# Pairing with a strand on a DUF4442 protein

An exposed β-strand poses a chemical problem. Its backbone offers hydrogen bonds that water already satisfies, and here its side chains mix oily groups with charged ones. A partner has to accommodate all of these at once.

The target is a DUF4442 domain-containing protein from Cyanophyceae, and the binder is a 67-residue miniprotein. All structures and outcomes here are computed predictions that no experiment has verified.

Target sequence: MMDITKVPFVKYTGIQYGTSGVLELEAREHLENHMGAVHASAQFALAETASGAHLQTLFPELVGKVIPLLRDAAIKFKAPATTSISAHVSAAEDSVASFQKQFQRKGRSSIEVTVDLIDSNNSVTCSCLFKWFIQRIESE

Starting binder: GELSDEELAAALARRFSPDATPSLGKDDGDDVVTIIFPPDAGDYRFYVRVQFPWTPEYREAFRRLLS

This is the structural model for those sequences.
């Protein structure tokens, strides 16, 4: 799998892994909108990047063997991001189990990943839901 | 003149994309605007919607963005 942090757009935004292994984005002047907050497009980029990276942690055995496609994204901005923000990702245990069962049977399945962007005051600035479709690469 | 809420939401949606549509409504009791992006006809189908608070502060921020 490609290192997501090396994609040119991701490098431009300054998205990088923090010391805890969580993807982070610092509030920078060139990323701030006129409300003094991190620009909405940068928050979306952080959340999308984090959701894709999370799939690799959930299914490490699939890395290099599948084609993941993002099919649906719902992004709810809740408050200005006036500090550095970090991406906190999760997928429900039932969703992971359902994905594994269907993928084992059909070689393709979908999974929803939730991402909350949280500021240094522990407040959620953005809540996102991403639906990924993953299918096995046909080989030999 | 000053844009109505509907005119402001429409202008905001057009700023994102000529094919995007706005929707003013409520989410869990809070006023929101949702910008709905249809998928490209020529590529894989990817559906996106983006929601912002529809508060005086956000409306003012949107007016500045569009000015």

Initially, the binder's third strand pairs with the target's backbone from Arg71 to Phe77, and its second helix rests against target His34, Met35 and Pro80. Each trial mutates the best design so far and is compared with it.

## The paired strands

Q: How would F46G/V48G change the interaction with the target?

A: It is predicted to weaken it greatly. Binder Phe46 covers target Leu70 through Ala73, while Val48 only grazes Ala73 and Ile75. Gly46 forms a backbone hydrogen bond with Arg71, but the side-chain packing disappears and the binder shifts. Lost surface and a floppier strand probably both contribute.

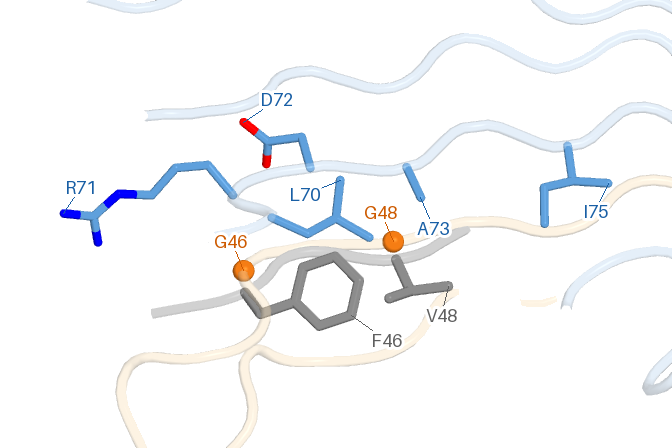
F46G/V48G beside target Leu70 through Ala73 and Ile75, with old side chains gray, new ones orange and target residues blue. These views use one predicted model apiece and draw its polar contacts as dashes; some don't hold up in repeat predictions, and the text doesn't count them.

Q: How does P39V/Y47N alter the way the binder recognises the target?

A: Predicted recognition is about the same, so the starting design stays. Position 39, on the second strand, makes no lasting contact. Asn47 keeps Tyr47's backbone pairing with target Ala73 but loses that with Arg71, perhaps offset by binder Tyr44 reaching target Leu69.

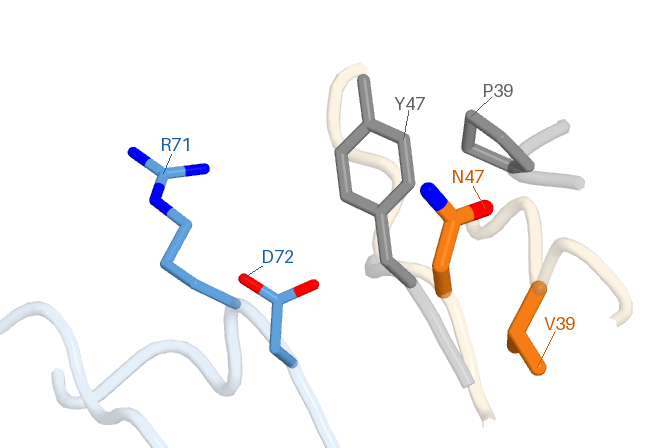
P39V/Y47N with target Arg71 and Asp72.

Q: Is binding preserved in the Y47F variant?

A: No, predicted binding falls sharply. Tyr47 pairs with target Arg71 and Ala73 through its backbone, yet removing just its hydroxyl leaves no reliable placement for the binder. Those contacts don't explain this, though a polar group may suit the charged surroundings.

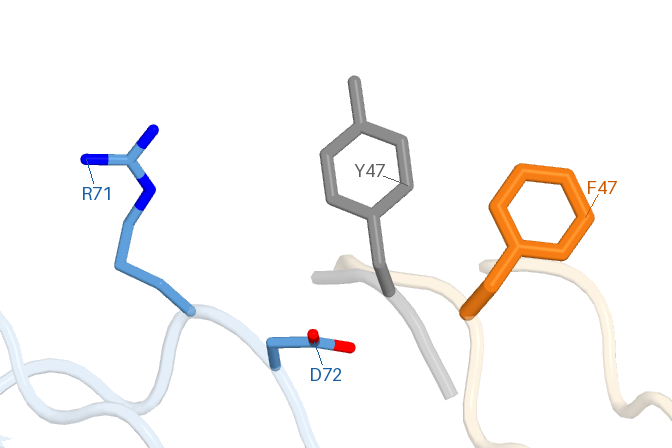
Y47F near target Arg71 and Asp72.

Q: What would Y47I do to the interaction?

A: It is expected to weaken it severely. Isoleucine generally favors strands, but the pairing with target Arg71 and Ala73 can no longer be modelled with confidence. Since asparagine is tolerated and phenylalanine is not, polarity seems to matter more than size here.

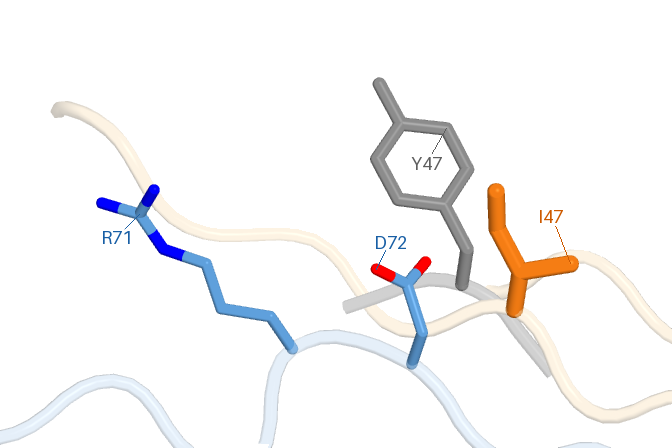
Y47I beside target Arg71 and Asp72.

Q: How does D27W/V48W affect recognition?

A: It becomes far worse in the model, with no dependable bound arrangement. Tryptophan cannot reproduce the salt bridge from Asp27, on the binder's first strand, to target Lys76. It may also be too bulky for Val48's place near target Ala73 and Ile75. Either mutation could be responsible.

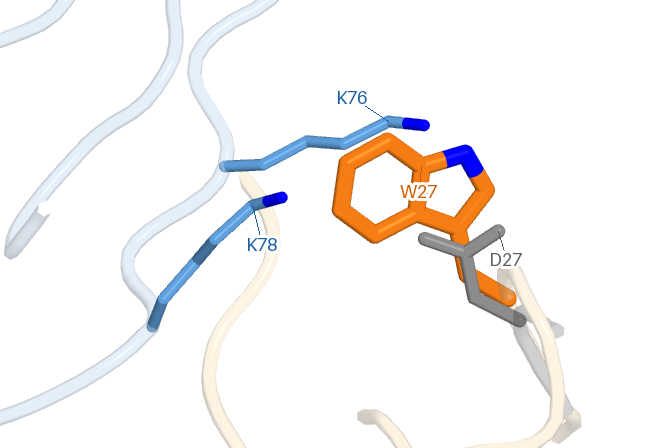
D27W near target Lys76 and Lys78, with the variant laid onto the earlier design's pose.

## The binder's second and third strands

Q: Does binding hold up in the D40R/F46L/F52Y variant?

A: It is predicted to improve, and this becomes the best design so far. Position 40 makes no persistent contact before or after. Leu46 retains target Leu70, Arg71 and Asp72, exchanging Ala73 for Val7. Tyr52 stays against target Phe77 and exchanges Ala40 for Leu31.

Binder Tyr44, Tyr47 and Phe62 also gain contacts with target Met2, Asp72 and Leu31, respectively, while Val50 leaves Ile75. The fit may be better overall, but no single mutation can take the credit.

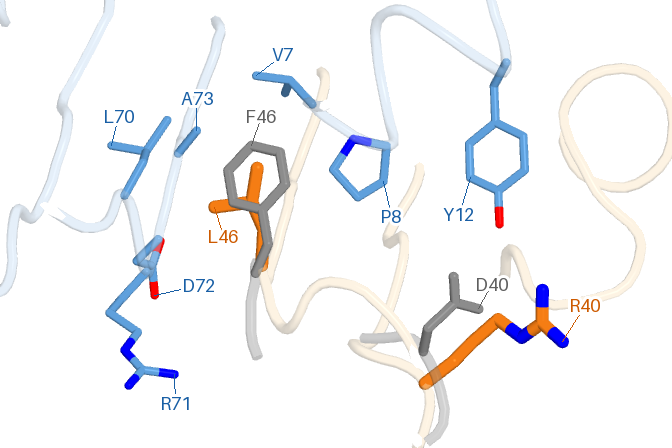
D40R/F46L near target Val7 and Leu70 through Ala73, with the old binder laid onto the new pose.

Q: How would P38A change the interaction?

A: It should strengthen it, according to the model, and the mutation is carried forward. Neither residue at this second-strand position steadily touches the target. The binder shifts, and its Phe37, Tyr44 and Leu46 lose contact with target Phe9, Met2 and Val7, respectively. These losses don't explain the gain, though replacing proline may let the backbone relax.

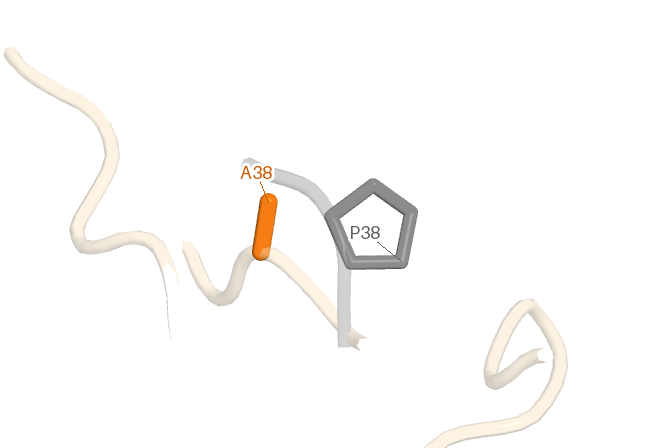
P38A, with no target residue close enough to be drawn.

## Around target Leu70 to Asp72

Q: What happens to recognition with L46R/Y58F?

A: Predicted recognition worsens drastically, and the binder has no trustworthy position. Arginine replaces the leucine lying against target Leu70, Arg71 and Asp72, possibly bringing like charges together. Tyr58, the second-helix residue touching target Pro80, loses its hydroxyl at the same time, so the cause is uncertain.

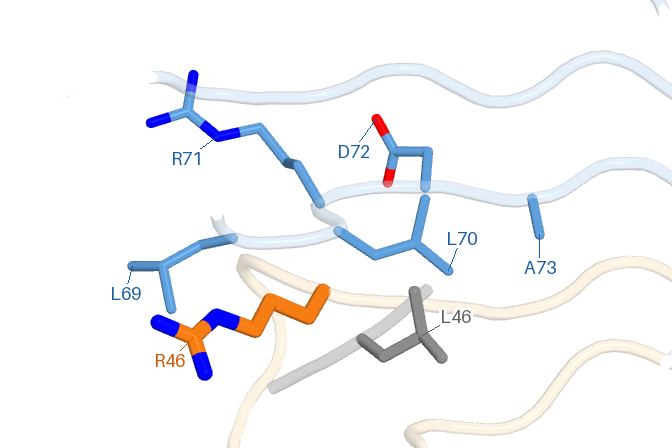
L46R beside target Leu69 through Ala73.

Q: Is binding preserved with L46K/V48Y/V50L?

A: No, it is predicted to drop steeply, with no convincing complex. Lys46 puts a positive charge near target Arg71. Larger residues also replace Val48, which skims target Ala73 and Ile75, and Val50, which meets Phe77. Repulsion or crowding could be the reason.

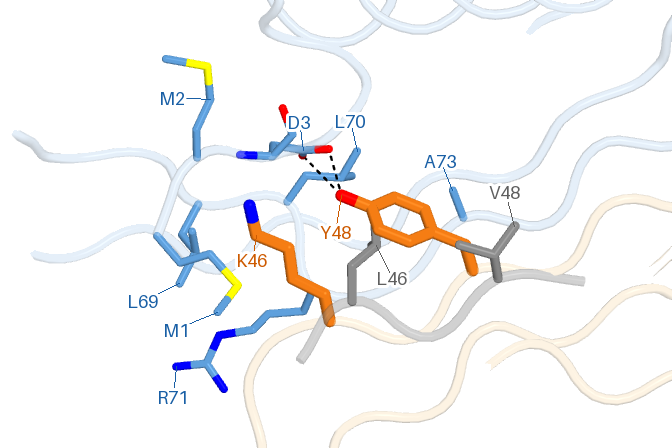
L46K/V48Y near target Met1 through Asp3, Leu69 through Arg71, and Ala73.

Q: How would L46T change the interaction?

A: The prediction is for little change, so Leu46 stays. Threonine gives up contact with target Arg71 and Asp72 but still touches Leu70 and hydrogen-bonds to its backbone. Binder Ala61 also gains a backbone hydrogen bond to target His34. These polar contacts may compensate for the smaller side chain.

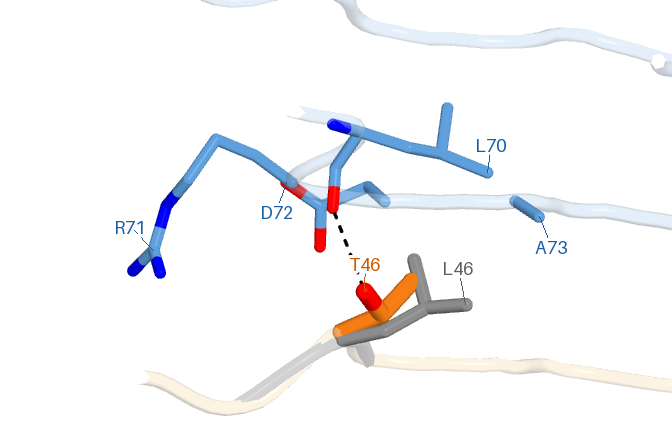
L46T beside target Leu70 through Ala73.

Q: How does P39V/Y47N alter recognition now that the design carries P38A/D40R/F46L/F52Y?

A: Predicted recognition improves, making this the best design so far. Val39 still has no stable target contact. This time Asn47 keeps the backbone pairing with both target Arg71 and Ala73, and adds a hydrogen bond to Asp72. An amide suits that carboxylate, although Val39 may contribute too. The same pair was neutral earlier, so its value appears to depend on the surrounding design.

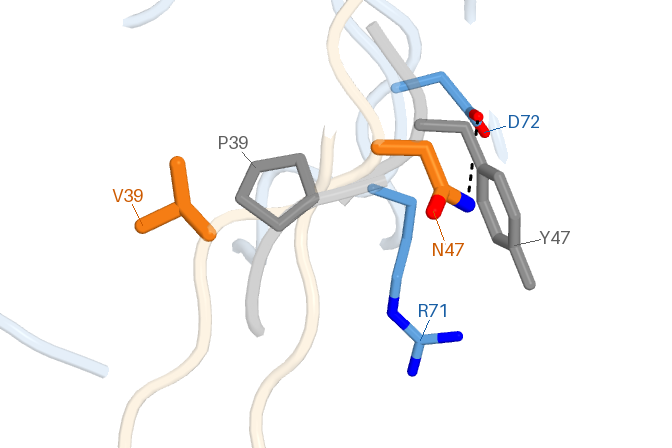
P39V/Y47N with target Arg71 and Asp72.

## The binder's helices

Q: Does the L46I/A61I/F62T variant retain binding?

A: Not fully, as predicted binding declines. Ile46 touches only target Leu70, losing Arg71 and Asp72. On the second helix, Ile61 meets target Met35 as alanine did, but Thr62 loses Phe62's contact with it. Threonine at 46 gave up similar packing harmlessly, so the cost may lie in the helix or in isoleucine's lack of a compensating hydrogen bond.

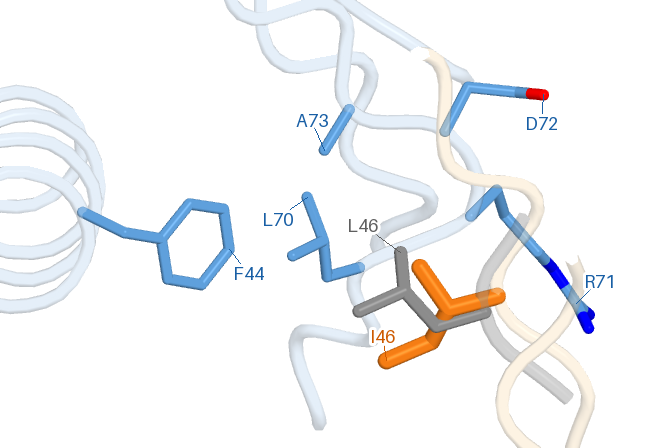
L46I near target Phe44 and Leu70 through Ala73.

Q: How would R15M affect the interaction?

A: It would likely leave the modelled interaction unchanged, and it is not adopted. Neither arginine nor methionine at this first-helix position makes lasting contact with the target, so the charge seems dispensable.

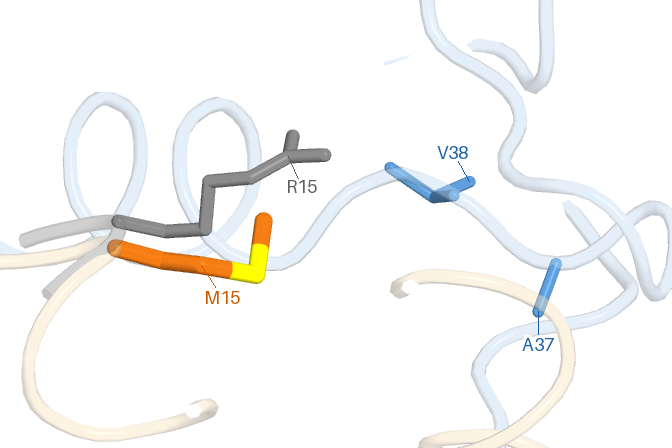
R15M with target Ala37 and Val38.

Q: How does L12F/R45L/L65W alter recognition?

A: Recognition is predicted to worsen. Position 12 stays out of contact, and position 45 still only brushes target Leu70 and Arg71. Unlike leucine, Trp65 reaches target His30, Leu31 and His34, hydrogen-bonding with both histidines.

However, the binder shifts. Its Asn47 loses the bond to target Asp72, Pro53 leaves Phe77, and Tyr58 leaves Pro80. The new patch seems not to repay those losses.

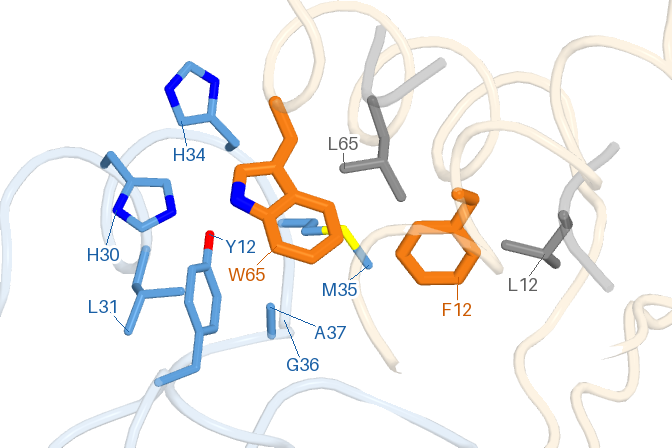
L12F/L65W near target Tyr12, His30, Leu31, His34 and Met35.

## Around target Phe77

Q: Is binding preserved in the Y52I variant?

A: No, it is computed to be weaker. Binder Tyr52 rests against target Phe77, which isoleucine scarcely reaches. Binder Arg49 and Tyr58 also lose their packing against target Ala74 and Pro80. An aromatic ring probably supplies the reach and flat surface this spot needs.

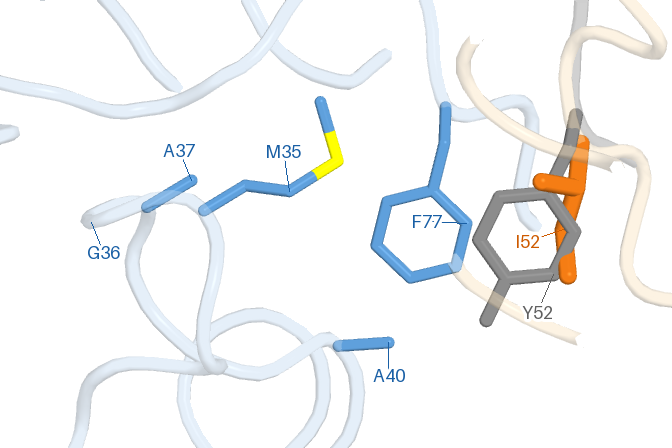
Y52I near target Met35, Ala40 and Phe77.

Q: How would V50T/P53W change the interaction?

A: It is predicted to weaken it greatly. Thr50 keeps Val50's contact with target Phe77 and adds Ile75. Trp53 retains target Lys78, gains Lys76, and swaps proline's packing against Phe77 for backbone pairing. The contacts don't account for so large a loss, but a hydroxyl among oily groups or the removal of proline's rigidity might.

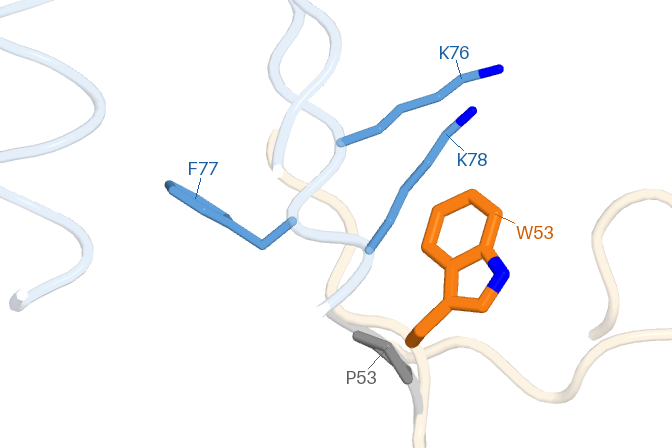
P53W beside target Lys76, Phe77 and Lys78.

## What the target asks of a binder

The best design overall carries P38A/P39V/D40R/F46L/Y47N/F52Y. It is predicted to bind far better than the starting design, with a confidently modelled interface.

Final binder: GELSDEELAAALARRFSPDATPSLGKDDGDDVVTIIFAVRAGDYRLNVRVQYPWTPEYREAFRRLLS

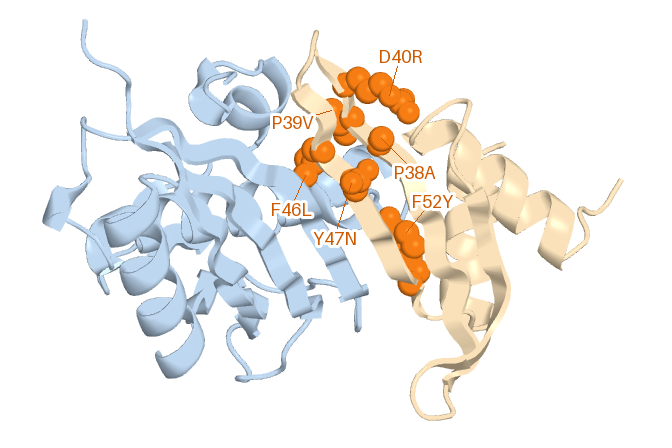
The final complex, with the target pale blue, the binder pale orange and side chains that differ from the start shown as orange spheres.

The predictions favor a binder whose Asn47, Arg49 and Gln51 pair through their backbones with target Arg71, Ala73, Ile75 and Phe77. At one end, Tyr44 meets target Leu69 and Leu70, and position 46 suits an uncharged residue such as leucine or threonine. Position 47 favors a polar group beside target Asp72, while 38 does better with alanine than proline.

At the other end, the predictions favor an aromatic ring at 52, with Val50 and Pro53 joining it against target Phe77. The final design also keeps Asp27 opposite target Lys76, and Tyr58, Ala61 and Phe62 against target Met35.

Avoid phenylalanine or isoleucine at 47, and isoleucine at 52. Glycine or positive charge at 46, replacing Val48, Val50 or Pro53, and removing Asp27 or Phe62 also look risky, although each was tested only alongside other mutations. Extra contacts are not enough to improve predicted binding, especially when established ones are lost.